Engineer: The target is an Hpt domain protein from Bacteriovoracales.

Target sequence: MLFNDKNLVAMFHGDEDIFLEIKADFIRTYQEMVDRIKDAAKHNDADELQISAHTLKGVLSTFCAEPIKELAFELETMGKEKVTSGALEKTLALEVQMKQLIKELENFDSSSMK

Starting minibinder: SPAESDEEELARLARFLQNFAENADFDFDYGEDDGGSSAYDFLRRIYNYLSSRFARVARRLAAA

The predicted pose of the binder on its target:
């Protein structure tokens, strides 16, 4: 499981409606965030890599998705250090994990927030 | 009796907002000047939703 269930319930303070709203927003927008990182990696744009990866890392904190957050942090660090070699491969791995996270969030029983 | 009063809903929403703000890990120095930043847009959408929730409860309390 790509997120911690207990931490997720604690994050939303038991409010199922807030969780469902934020989850729906994330499902609508996550690919755009991933594509921004891919574009930065493809163009060797270290500054944009840092910014775009930082954005995704912050959003992932909302879902307590620590394994994927670590990948985003690595990409942010690469951008900060002006190293773009290997960034595209790492972003493609991140994308696979993001798609799996979406599946796990969709399967999470949100009524357990109550 | 209802599971949650209006006052209890306000308190719960306030606790979520506090917890969310404490755990948000965004560096806003990255460019808050354009509506193209997805971090800024994400936070704005969440805060707009919360504002609407607070407003609805406030309207109920004012009508009572």
């Amino acid at each position: 499981m790509l997120f911690n269930d207990k931490n997720l319930v604690a994050m939303f303070h038991g409010d199922e409606d807030i969780f469902l709203e934020i989850k729906a927003d994330f499902i609508r927008t996550y690919q755009e965030m991933v594509d921004r990182i891919k574009d930065a990696a493809k163009h060797n744009d270290a500054d944009e890599l840092q910014i775009s990866a930082h954005t995704l890392k912050g959003v992932l904190s909302t879902f307590c998705a620590e394994p994927i957050k670590e990948l985003a942090f690595e990409l942010e660090t690469m951008g900060k250090e002006k190293v773009t070699s290997g960034a595209l491969e790492k972003t493609l791995a991140l994308e696979v994990q993001m798609k799996q996270l979406i599946k796990e969030l969709e399967n999470f029983d949100s009524s357990s927030m109550k | 009796s209802p599971a949650e009063s209006d006052e209890e809903e306000l308190a719960r929403l306030a606790r979520f907002l506090q917890n969310f703000a404490e755990n948000a890990d965004f560096d806003f120095d990255y460019g808050e000047d354009d509506g193209g930043s997805s971090a800024y847009d994400f936070l704005r959408r969440i805060y707009n939703y919360l504002s609407s929730r607070f407003a609805r409860v406030a309207r109920r309390l004012a009508a009572a």

Analyst: Every structure and binding outcome here is a computed prediction, not a measurement.

Engineer: What does R15N/F20K/Y30L do to the starting design?

Analyst: In the binder's first helix, Arg15 rests against target His13 and Phe20 grazes Met11 and Thr62. Loop residue Tyr30 hydrogen-bonds to target Gln50 and lies against Ile51 and His54. Predicted binding is far weaker, with no reliable pose. Losing aromatic surface may contribute, but the three effects can't be separated.

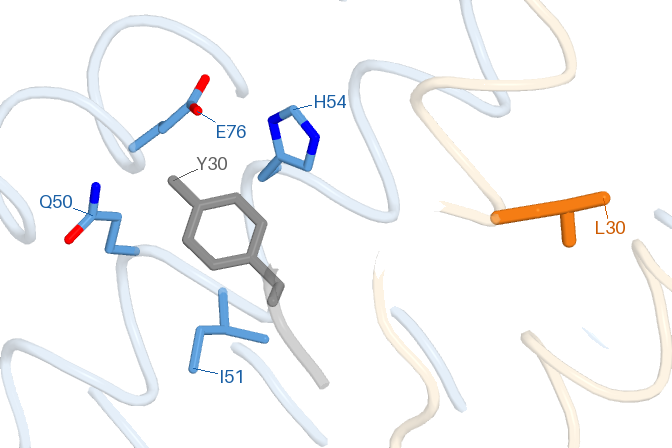
Y30L laid onto the earlier pose near target Gln50, Ile51 and His54, with the old side chain gray, the new one orange and target residues blue. Dashes in these pictures mark polar contacts in a single prediction; the text goes by what most predictions agree on, which may be fewer bonds.

Engineer: How about D25M in the binder's loop?

Analyst: Binder Asp25 forms a salt bridge with target Lys57. This candidate is predicted to bind more weakly than the start, and its placement is uncertain. Methionine is uncharged, so the lost pairing is a plausible cause.

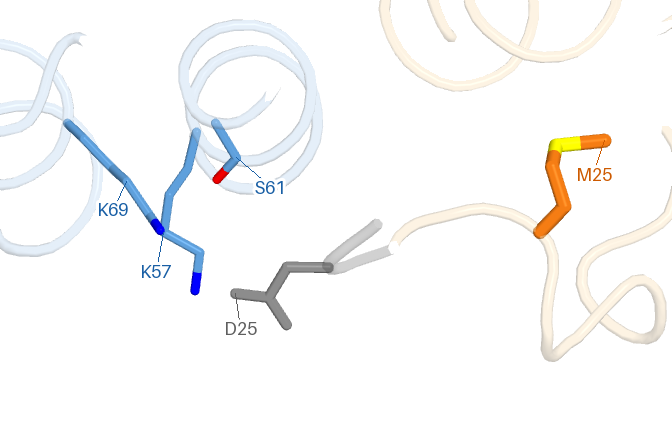
D25M laid onto the earlier pose near target Lys57, Ser61 and Lys69.

Engineer: And Y49K, in the second helix?

Analyst: Binder Tyr49 lies across target Ile18 and Glu21. Predicted binding is weaker than the start's, and no dependable pose emerges. Lysine could in principle pair with the glutamate, but probably covers Ile18 less well than a ring does.

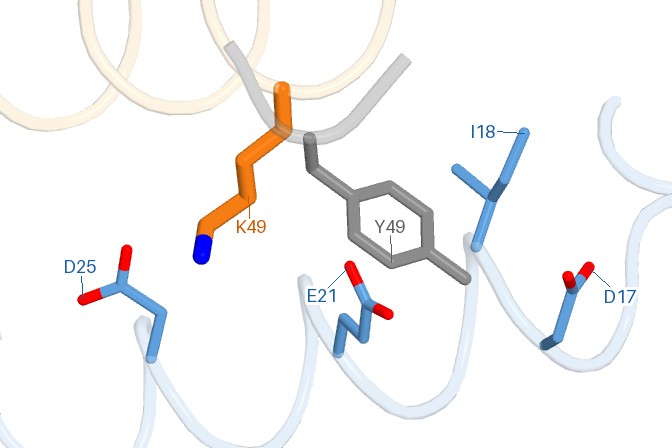
Y49K with target Asp17, Ile18, Glu21 and Asp25.

Engineer: What happens with R12M/F16L/F20L?

Analyst: All sit in the first helix. Binder Arg12 makes a salt bridge to target Asp15, Phe16 nestles against Met11, Phe12 and Ile18, and Phe20 skims Met11 and Thr62. The candidate is predicted to bind more weakly than the start, without a settled pose. It gives up a charge pair and two rings together, and any of those losses could matter.

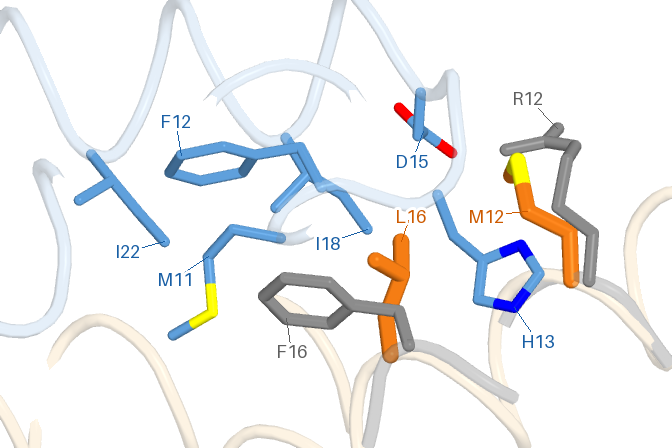
F16L and R12M laid onto the earlier pose near target Met11, Phe12, Asp15 and Ile18.

Engineer: What about R15Q/S37N/R53I?

Analyst: Binder Arg15 touches target His13, loop residue Ser37 brushes target Arg36, and Arg53 in the second helix forms a salt bridge with target Asp15. Predicted binding is far weaker than the start's, leaving no trustworthy contacts to inspect. The missing bridge is a suspect, though this candidate doesn't isolate it.

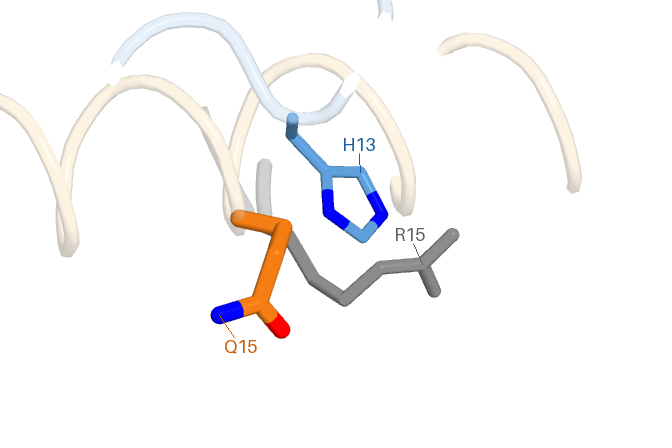
R15Q beside target His13.

Engineer: How does R12K/I46R/R53K fare?

Analyst: Both binder arginines pair with target Asp15, while Ile46, in the second helix, sits against target Ile22. The candidate is predicted to bind far more weakly than the start and has no clear pose. Lysine keeps the charge but lacks arginine's reach and hydrogen-bond geometry, and a long charged side chain may fit poorly beside Ile22. Either could be responsible.

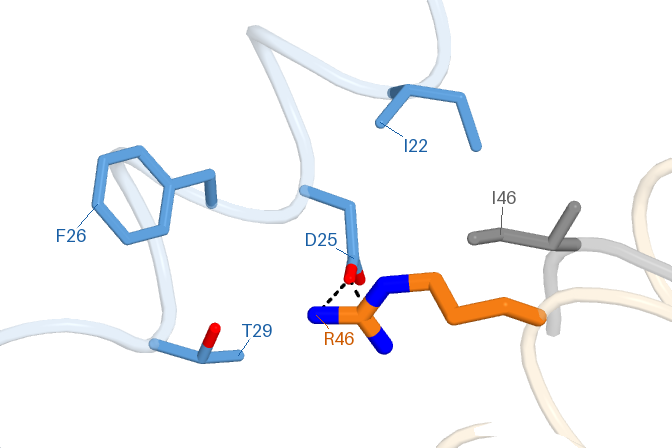
I46R with target Ile22, Asp25, Phe26 and Thr29.

Engineer: What does F26E do?

Analyst: The binder's loop residue Phe26 lies over target Thr55 and Gly58. With glutamate, predicted binding is weaker than the start's and the pose is unresolved. Glycine leaves backbone exposed for a flat ring to cover, a job that probably suits a carboxylate poorly.

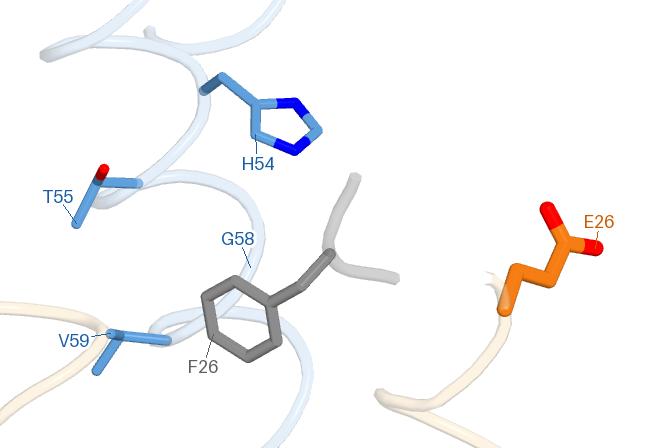
F26E laid onto the earlier pose near target His54, Thr55, Gly58 and Val59.

Engineer: And R53A alone?

Analyst: Binder Arg53 supplies a salt bridge to target Asp15. Predicted binding is far weaker than the start's, with no convincing pose. This isolates the arginine and suggests that its bridge helps anchor the binder, which would also fit both earlier candidates that replace it.

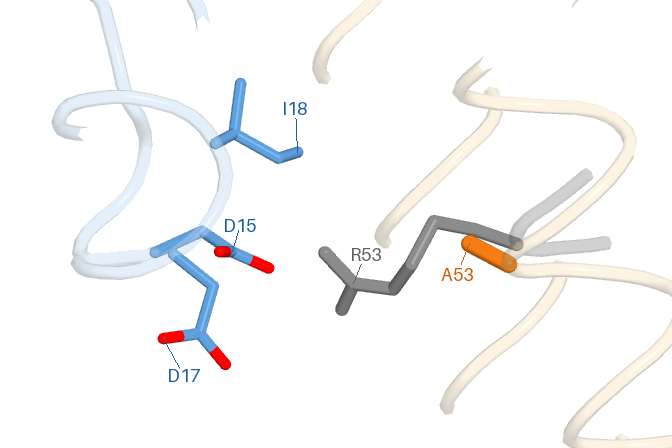
R53A laid onto the earlier pose near target Asp15, Asp17 and Ile18.

Engineer: What about F16L alone?

Analyst: Binder Phe16 contacts target Met11, Phe12 and Ile18. Predicted binding is essentially unchanged, so the start remains the best design so far. Leu16 meets target Phe12 and His13. Elsewhere, the binder gains hydrogen bonds to target Ser61 and Arg36, but loses one to Met11, along with its own Phe26's packing. A smaller hydrophobic residue seems tolerable, pointing to the other substitutions, or the combination, in R12M/F16L/F20L.

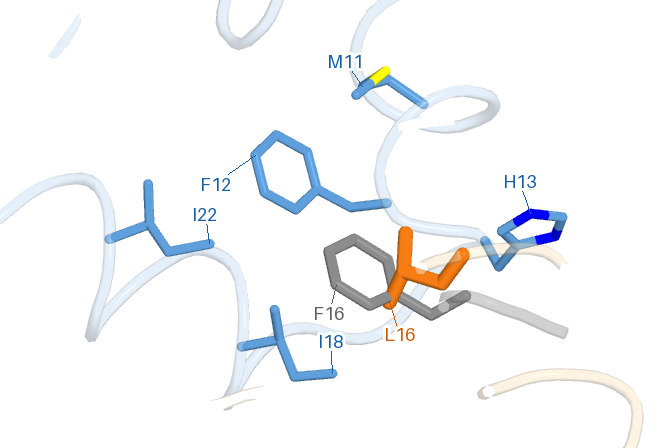
F16L with target Met11, Phe12, His13 and Ile18.

Engineer: What comes of R12Q/R15A/F26Y?

Analyst: Binder Arg12 pairs with target Asp15, Arg15 leans on His13, and binder Phe26 covers Thr55 and Gly58. The candidate is predicted to bind more weakly than the start. It adopts a different pose, where Gln12 only grazes target Ala10 and neither Ala15 nor Tyr26 keeps a steady contact. The original side chains may help position the binder, but no single one can be blamed.

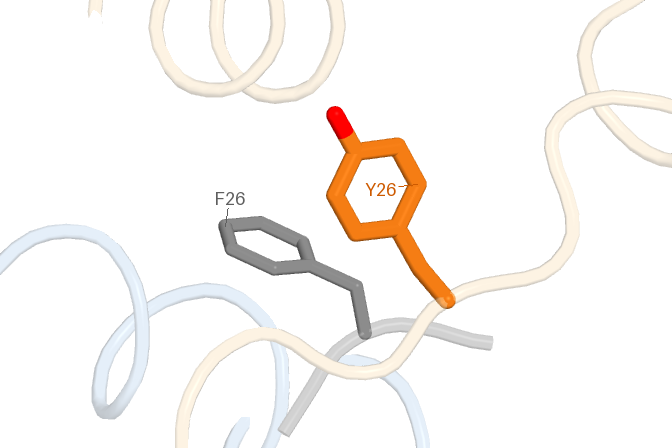
F26Y with the old binder laid onto the new pose and no target residue close enough to draw.

Engineer: What is the effect of F42H?

Analyst: Binder Phe42, in the second helix, rests on target Val59. Predicted binding is far weaker than the start's, and the binder can't be placed with confidence. Histidine is smaller and more polar, and probably suits this hydrophobic spot poorly.

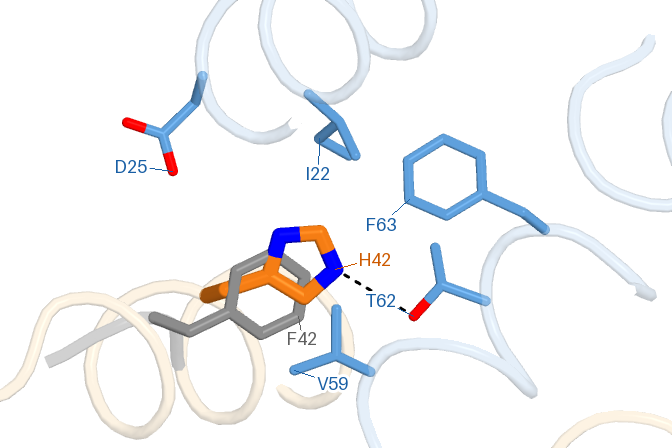
F42H with target Ile22, Val59 and Phe63.

Engineer: How about I46S?

Analyst: Binder Ile46 presses against target Ile22. Predicted binding is far stronger, making this the best design so far. Ser46 still touches Ile22. Binder Phe16 now reaches target His13, Asn23 makes a backbone hydrogen bond with target Ser61, and Ala24 replaces binder Phe26 against target Gly58, while hydrogen bonds to target Met11 and His54 disappear. A smaller side chain may let the binder settle better, though these contacts don't clearly explain so large a gain.

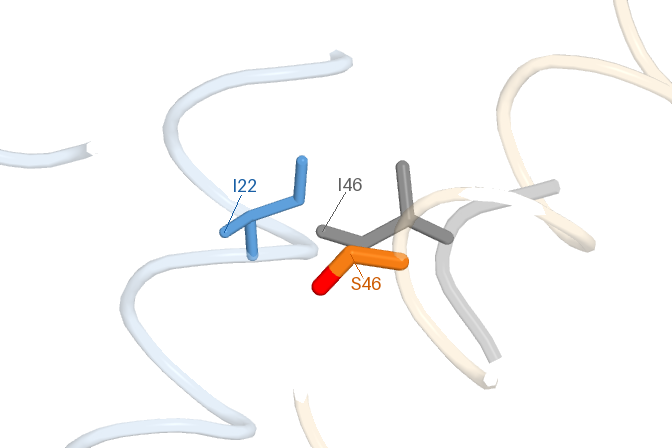
I46S beside target Ile22.

Engineer: What does adding L50I do?

Analyst: Binder Leu50, a helical turn further on, touches target Ile18. The candidate is predicted to bind more tightly, so I46S/L50I becomes the best design so far. Ile50 contacts both Ile18 and Ile22, and binder Asp34 gains packing with target Ile51 and a hydrogen bond to Thr55. Branching closer to the backbone may fit this hydrophobic patch better.

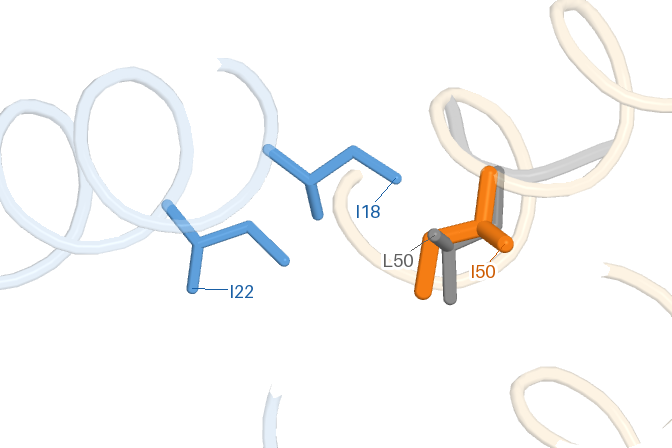
L50I with target Ile18 and Ile22.

Engineer: And A39L/F42L/R45Q on top of that?

Analyst: Along the second helix, binder Ala39 meets target Met33 and Thr55. Phe42 sits among target Ile22, Asp25, Phe26, Met33, Val59 and Phe63, and binder Arg45 bridges to target Asp25. Predicted binding is far weaker, with no credible pose. Crowding at 39, an underfilled pocket at 42 and the lost salt bridge are all possible causes.

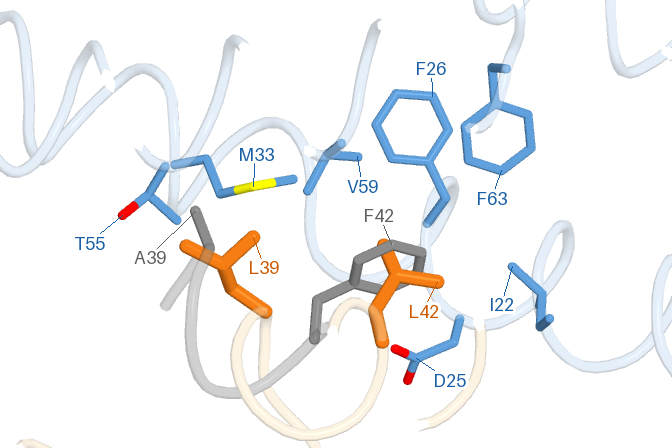
F42L and A39L with target Ile22, Phe26, Met33, Thr55, Val59 and Phe63.

Engineer: How does R53A behave in the I46S/L50I design?

Analyst: Here binder Arg53 pairs with target Asp15 and also lies against Ile18. Predicted binding is weaker, so arginine stays. Ala53 hardly reaches Ile18, and binder Arg12 and Phe16 shift their contacts around target His13 and Asp15. The penalty is smaller than before, perhaps because the rest of the interface now holds better.

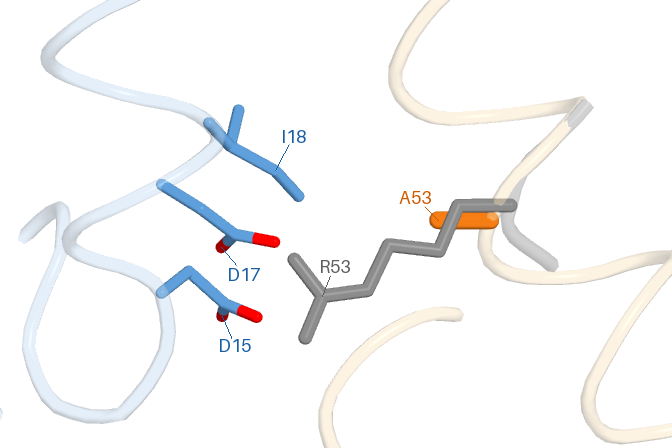
R53A with target Asp15, Asp17 and Ile18.

Engineer: What about N19D/N23A/S38P?

Analyst: In the first helix, binder Asn19 brushes target His13 and Asn23 touches Met11. Ser38, at the start of the second, contacts target Glu32. This candidate is predicted to bind more tightly than I46S/L50I, and all three substitutions are carried forward. Asp19 hydrogen-bonds to His13, Ala23 fits against target Met11, Ser61 and Thr62, and Pro38 against Glu32, Met33 and Arg36, although binder Asp34 and Ser37 lose contacts. Proline often suits a helix's beginning, but the gain could come from any of the three.

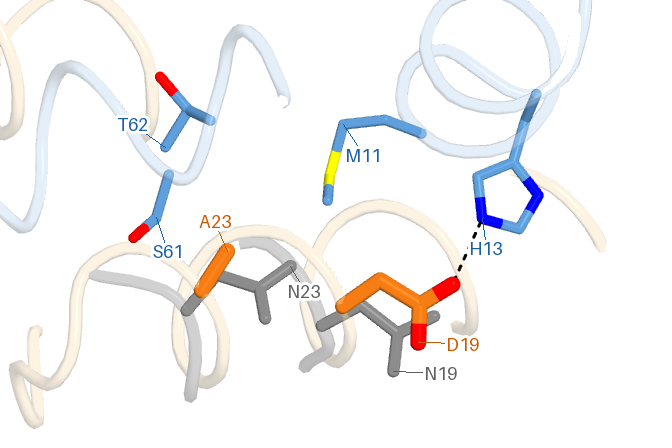
N23A and N19D with target Met11, His13, Ser61 and Thr62.

Engineer: And P2R/G36D/S37N?

Analyst: All lie in binder loops. Pro2 has no steady contact, Gly36 skims target Arg36, and Ser37 skims Arg36 and Thr55. Predicted binding is about level with the best design so far, so none is kept. Asp36 makes a backbone hydrogen bond with target Arg36 and Asn37 settles on Thr55, while binder Phe26 loses its contact there. These changes may cancel out.

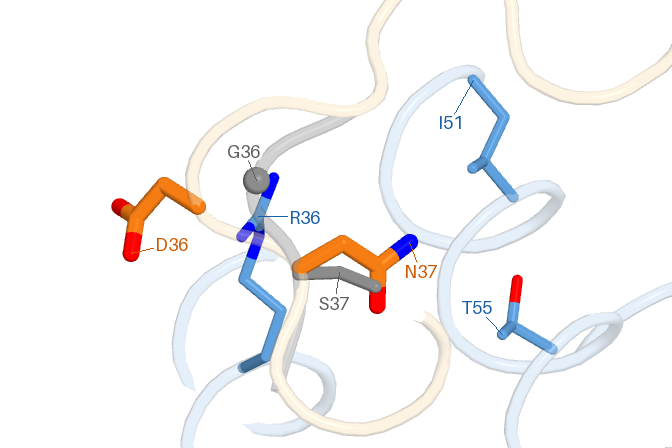
S37N and G36D with target Arg36, Ile51 and Thr55.

Engineer: Which design is best overall?

Analyst: It carries N19D/N23A/S38P/I46S/L50I and is predicted to bind far more tightly than the start, with a confidently modelled interface.

Final sequence: SPAESDEEELARLARFLQDFAEAADFDFDYGEDDGGSPAYDFLRRSYNYISSRFARVARRLAAA

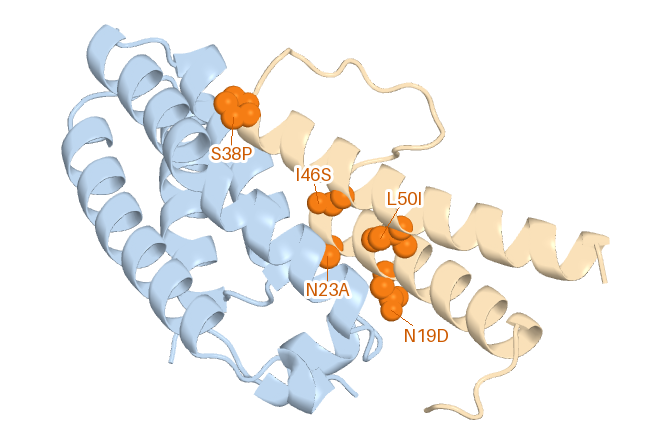
The whole final complex, with the target pale blue, the binder pale orange and side chains that differ from the start as orange spheres.

Engineer: What does this target want from a binder?

Analyst: The predictions favor a hydrophobic center flanked by salt bridges. Binder Phe42 fills the pocket around target Val59 and Phe63, while Tyr49 and Ile50 cover target Ile18 and Ile22, with a small serine preferred at 46. Binder Arg53 and Arg12 pair with target Asp15, and Arg45 with target Asp25; the evidence is clearest for Arg53. Binder position 16 accepts phenylalanine or leucine, and Asp19, Ala23 and Pro38 are favored as a group.

In the binder's loop, the predictions favor keeping Asp25 over methionine and Phe26 over glutamate. In its second helix, they argue against histidine at 42, lysine at 49 and removing the arginine at 53.